Student: The site has a glutamate on a helix, touched by two binder loops. What proteins are these?

Tutor: The target is a methylated-DNA-[protein]-cysteine S-methyltransferase DNA binding domain-containing protein from Deinococcus, possibly just one domain, and the binder is a nanobody. All structures and binding effects here are computed, not measured.

Student: Then the target reads: MKYTGTSMDEAFKKAVVQVVLGIPYGQTMSYGGVALEAGYPGYARHVGNLLAGLSEDDAFEVPWHRVINRSRGISTYRRGIGDLQRKLLVAEGVTFKGEKIAKEHFLG

And the starting nanobody, numbered sequentially, is: DVQLQESGGGLVQAGGSLRLSCAASGSISSMNVVGWWRQAPGKEREFVARIIRLDDTALADSVKGRFTISIDSAENTLALQMNRLKPEDTAVYYCFAQRRGSYWGQGTQVTVSS

In silico complex, binder last:
Amino acid sequence: MKYTGTSMDEAFKKAVVQVVLGIPYGQTMSYGGVALEAGYPGYARHVGNLLAGLSEDDAFEVPWHRVINRSRGISTYRRGIGDLQRKLLVAEGVTFKGEKIAKEHFLG
Amino acid sequence: DVQLQESGGGLVQAGGSLRLSCAASGSISSMNVVGWWRQAPGKEREFVARIIRLDDTALADSVKGRFTISIDSAENTLALQMNRLKPEDTAVYYCFAQRRGSYWGQGTQVTVSS
Repeated sequence: MKYTGTSMDEAFKKAVVQVVLGIPYGQTMSYGGVALEAGYPGYARHVGNLLAGLSEDDAFEVPWHRVINRSRGISTYRRGIGDLQRKLLVAEGVTFKGEKIAKEHFLG
Repeated sequence: DVQLQESGGGLVQAGGSLRLSCAASGSISSMNVVGWWRQAPGKEREFVARIIRLDDTALADSVKGRFTISIDSAENTLALQMNRLKPEDTAVYYCFAQRRGSYWGQGTQVTVSS
């Protein structure tokens, strides 16, 4: 049996990484917003899984910390890196109102 | 690819006004995000104002009440009206647009003298 197409996972990763690399310094997008801009509406969970599974080399290059949930909150606390993500965002000048990122730092 | 070109910068006295304009090679109304960032010497590029999907507008706290962002669909331009300018508004102002990719203009200098 022969396969004639490009892997779905690879095309999805390439598109998502392109969107995330384009998020400006000090700005954020939701997982759903990234999925939509990548051409995969409704794939917010898949974006989250992809970013969580980045290799160390990719995680160094891809600003995954700029991706947050649709309520402008950090979802990585349950993976033990929420404090790291918060620190990375604060270092970029992102302000928080309680646990939520201020609206002026959020692109949707 | 979208090409963006700013205009309208210059020297103005404190308290004065300027209107920046950004022309785009693609349709501005089709962009997910359009906006303005600025960069003062020795500082990071900082957010000024943006519009998401032609509807959701936000401005930085430091410019609220003084700056207004708008789209002219007929002219296909993004504008930033800057009133009651202060010396701390001195910066290079950059037009930004996003749809599938992110695009920046070359920047226009705004200098506000005391």

How do they meet?

Tutor: That glutamate, target E37, touches binder N32 in CDR1 and R100 in CDR3. Binder W37, F96 and W104 gather around target P24, while V33, R50 and I52 meet the loop carrying target F106 and L107. Each step is compared with the running best, initially this design.

Student: What does the substitution F96R do?

Tutor: It ranks far worse. F96, in CDR3, rests against target P24, and with arginine the nanobody has no reliable predicted placement. A charged group is probably a poor replacement for an aromatic face against proline.

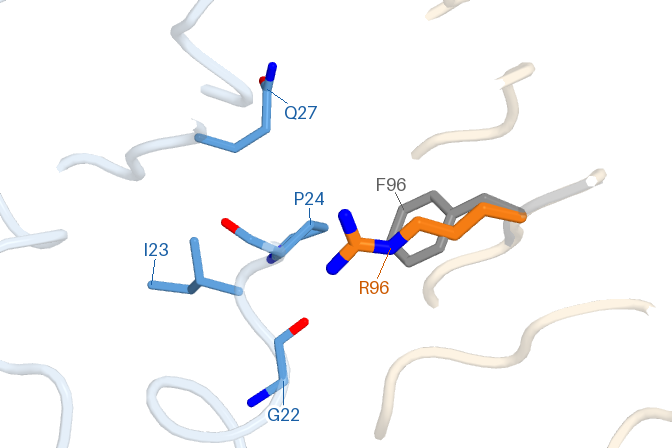
F96R overlaid on the earlier pose near target P24 and Q27, with the old side chain gray, the new orange and target residues blue. These views use one predicted model apiece and draw its polar contacts as dashes; the text counts only contacts that most of the models share.

Student: And R100L, further along CDR3?

Tutor: Far worse too. R100 has a backbone hydrogen bond to target E37, and the variant's position is uncertain. Leucine keeps the same backbone, so that contact doesn't explain the result.

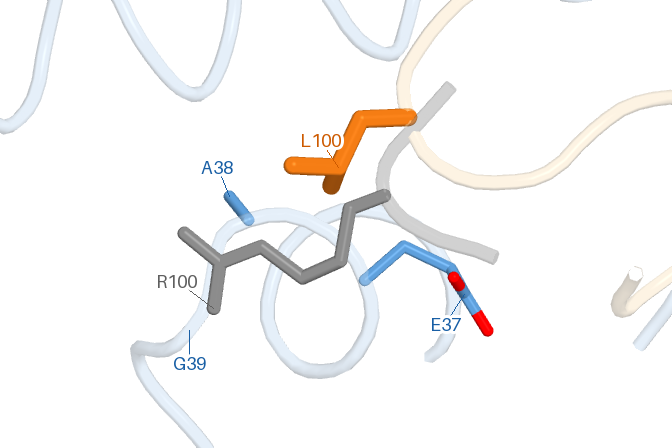
R100L beside target E37, A38 and G39.

Student: What about T57W in CDR2?

Tutor: That ranks much worse. T57 has no stable contact with the target, yet tryptophan leaves the docking unresolved. The contacts offer no explanation.

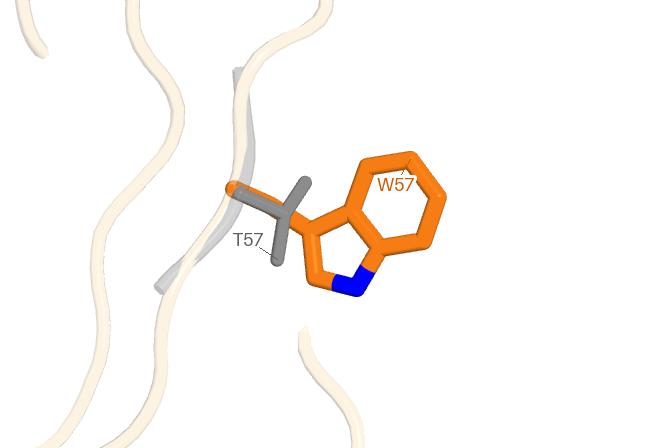
T57W on the earlier pose, with no target residue near enough to draw.

Student: How does N32Q fare?

Tutor: Much worse. N32 lies against target E37, while the glutamine variant finds no dependable fit. It may be that the extra carbon misplaces the amide without adding any attraction to the carboxylate.

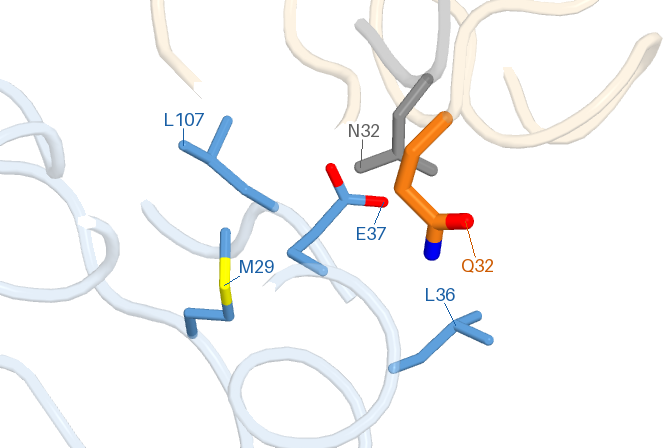
N32Q near target M29, L36, E37 and L107.

Student: Suppose T57P and S102T come together?

Tutor: The pair ranks far worse, with no trustworthy arrangement of the complex. S102, in CDR3, sits against target G22 and hydrogen-bonds to its backbone. Threonine's methyl might crowd that spot, or proline might distort CDR2; we can't separate them.

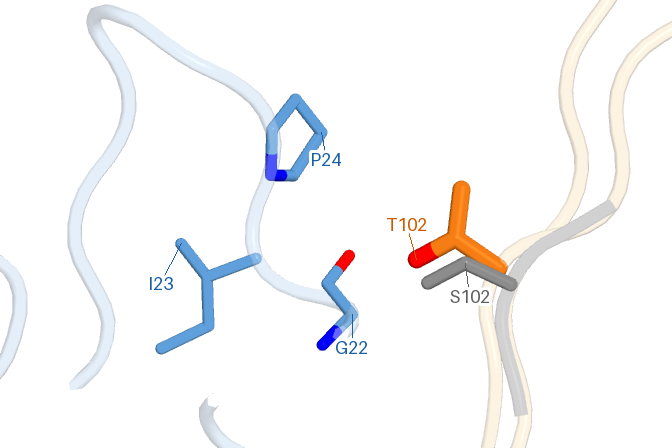
S102T on the earlier pose, by target G22, I23 and P24.

Student: And D56E with Q98N?

Tutor: They rank far worse, and the binding mode becomes unclear. D56, in CDR2, forms a salt bridge with target K103; Q98, in CDR3, only grazes target G22 and M29. Both substitutions keep the chemistry but alter reach, and either could be responsible.

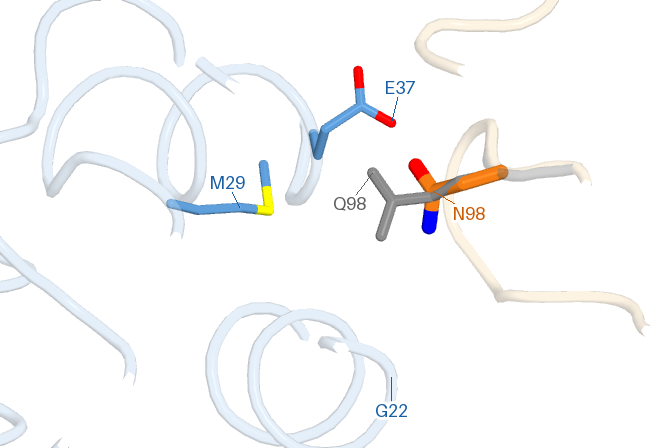
Q98N on the earlier pose, near target G22, M29 and E37.

Student: What happens with F96L and R100Y?

Tutor: The design ranks much worse and has no settled placement. Leucine removes the aromatic ring against target P24, while tyrosine removes a positive charge near target E37. This step alone can't divide the blame.

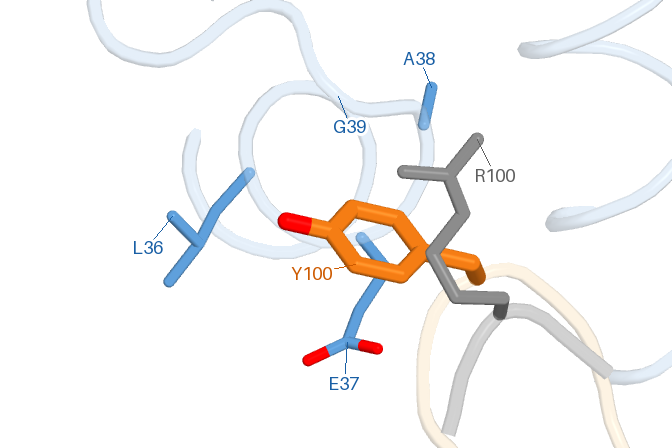
R100Y alongside target L36, E37, A38 and G39.

Student: How about N32I plus Q98R?

Tutor: Far worse, without a credible docked structure. Isoleucine puts a branched hydrocarbon beside target E37, and arginine adds bulk and charge near target M29. Either might be a poor fit.

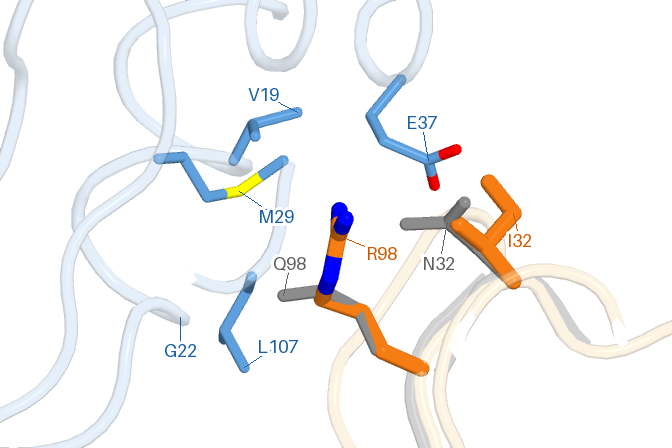
N32I and Q98R on the earlier pose, among target G22, M29, E37 and L107.

Student: And R53F with R100K?

Tutor: These rank far worse, leaving the orientation in doubt. R53, in CDR2, only brushes target L36, and lysine keeps both the charge and the backbone of R100. The original contacts reveal no clear cause.

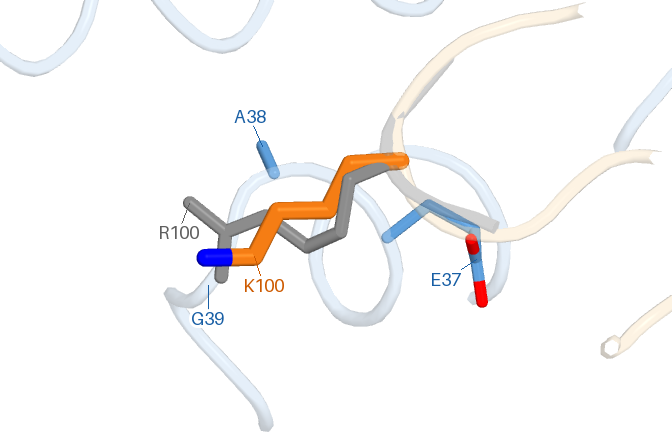
R100K on the earlier pose, next to target E37, A38 and G39.

Student: What do R50L and D56N do in CDR2?

Tutor: They rank much worse, and no convincing complex emerges. Leucine can't reproduce R50's hydrogen bond to the target F106 backbone, and asparagine lacks the charge for a salt bridge with target K103. Either loss could matter.

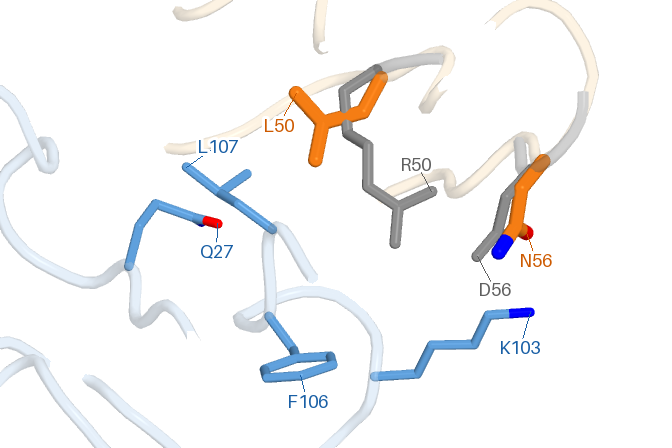
R50L and D56N on the earlier pose, facing target K103, F106 and L107.

Student: What about V33Y in CDR1?

Tutor: It ranks far worse, so the starting design remains the running best. V33 makes a nonpolar contact with target L107, whereas the tyrosine variant can't be placed with confidence. The ring is plausibly too large there.

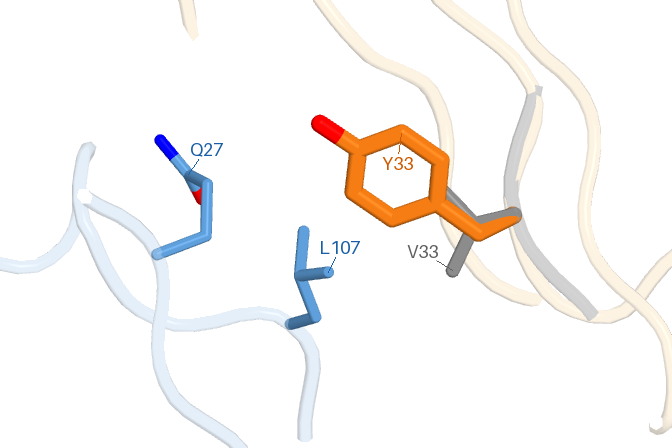
V33Y on the earlier pose, near target Q27 and L107.

Student: And L59S together with R100Y?

Tutor: This ranks better and becomes the running best. Y100 keeps the backbone hydrogen bond to target E37 and also leans against it, while binder R99 gains a salt bridge to that glutamate. In CDR2, position 59 skims target E104 before and after. Neither substitution earns sole credit, but tyrosine is evidently acceptable here, which casts suspicion on F96L in the earlier pair.

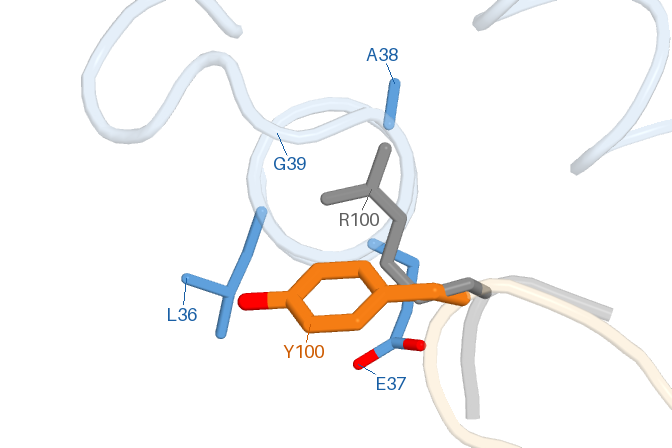
R100Y with target L36, E37, A38 and G39.

Student: From there, what about N32R and Y100R?

Tutor: They rank better, and both carry forward. Like asparagine, R32 lies against target E37, but it adds a salt bridge there and a hydrogen bond to the target L107 backbone. Restored R100 keeps its backbone bond, though tyrosine's packing and the R99 bridge disappear. R32's reach and charge probably suit this spot, but the two substitutions aren't separated.

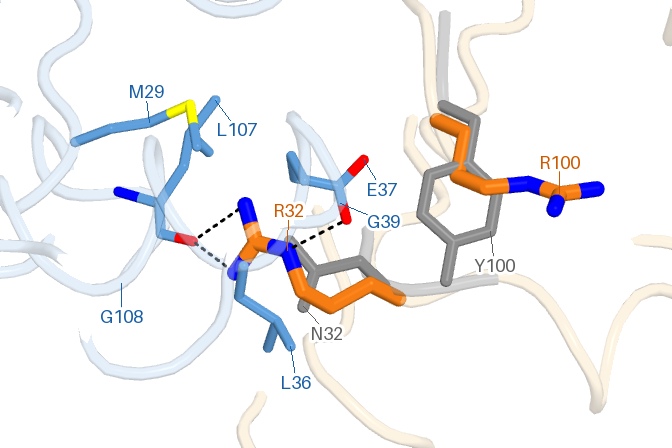
N32R and Y100R around target E37, G39, L107 and G108.

Student: How do D56M and R99S fare?

Tutor: Far worse than the running best. M56 has no lasting target contact, so the salt bridge to target K103 is gone. Position 99 only glances off target E37, as arginine or serine. The lost bridge is the likelier cause, though unproven.

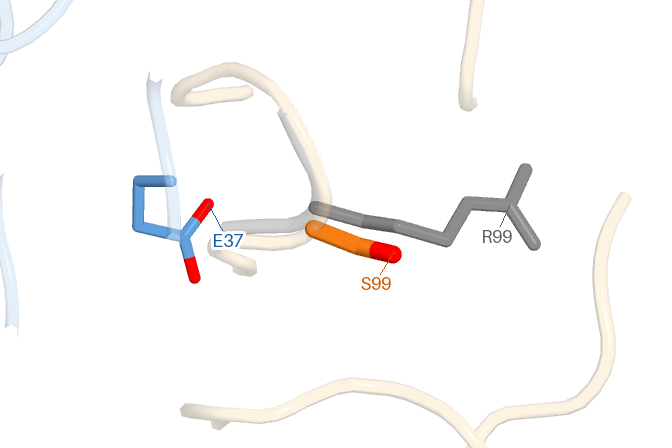
R99S beside target E37.

Student: And R50A alone?

Tutor: It ranks far worse, with no reliable placement. In the running best, R50 hydrogen-bonds to the backbone at target K103 and F106 and lies along L107. Alanine has neither the reach nor the donor groups, which suggests arginine anchors this loop.

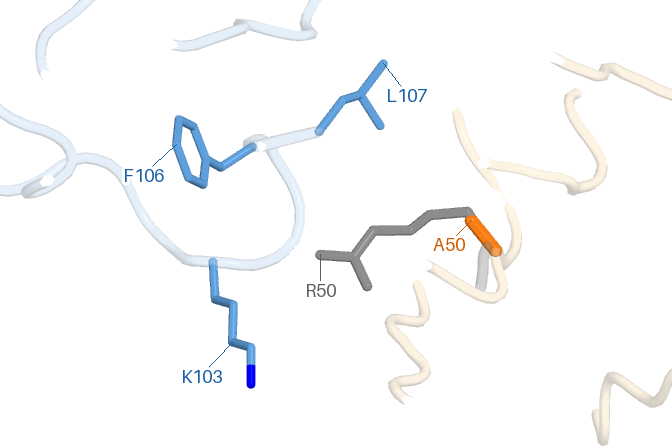
R50A on the earlier pose, opposite target K103, F106 and L107.

Student: What does Q98I do?

Tutor: It ranks better and is kept. By now Q98 presses against target M29 and E37. Isoleucine retains only the E37 contact, while binder R100 gains one with target G39. A compact, branched side chain may help CDR3 settle, although the contacts don't establish that.

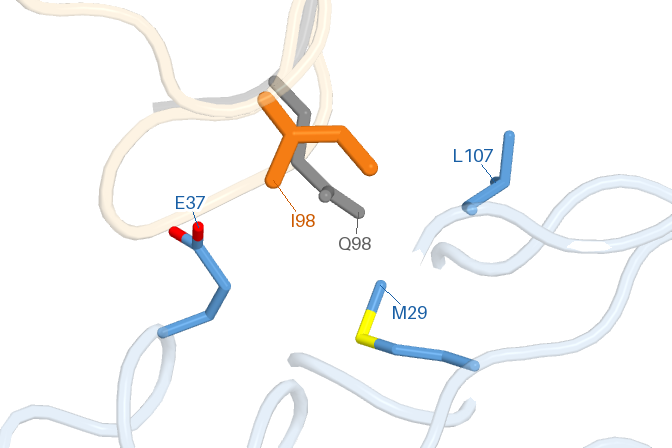
Q98I near target M29, E37 and L107.

Student: Which design is best overall?

Tutor: That one, carrying N32R, L59S and Q98I. It ranks far better than the start, with a confidently predicted interface in which R32 also hydrogen-bonds to the target G108 backbone. Its sequence is: DVQLQESGGGLVQAGGSLRLSCAASGSISSMRVVGWWRQAPGKEREFVARIIRLDDTASADSVKGRFTISIDSAENTLALQMNRLKPEDTAVYYCFAIRRGSYWGQGTQVTVSS

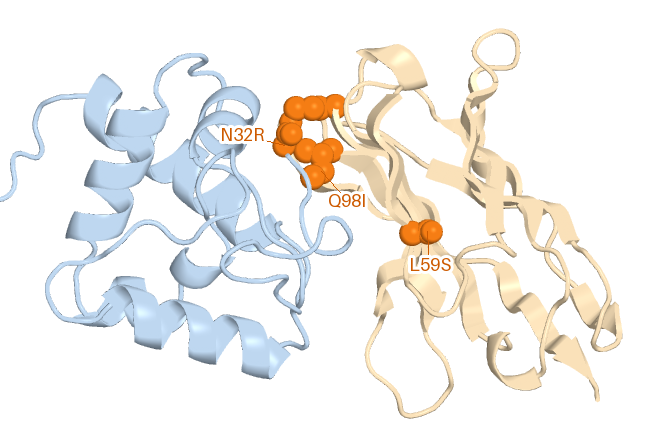
The final complex, with the target pale blue, the binder pale orange and side chains differing from the start as orange spheres.

Student: So what does this target want from a binder?

Tutor: The predictions favor engaging three patches. Around target E37, they favor arginine at binder 32, isoleucine at 98 and a backbone hydrogen bond from 100, where both arginine and tyrosine appear in improved designs. Around target P24, they favor keeping aromatic W37, F96 and W104, with small, polar S102 against target G22. Along the target loop from K103 to L107, they favor R50 for backbone hydrogen bonds, D56 for a salt bridge, and aliphatic V33 and I52 for nonpolar contact. S59 accompanies the gains without a clear role.

The clearest things to avoid, by these predictions, are arginine at binder 96, leucine at 100, glutamine at 32, tyrosine at 33, alanine at 50 and tryptophan at 57. Replacing D56 also looks risky, though it never changes alone.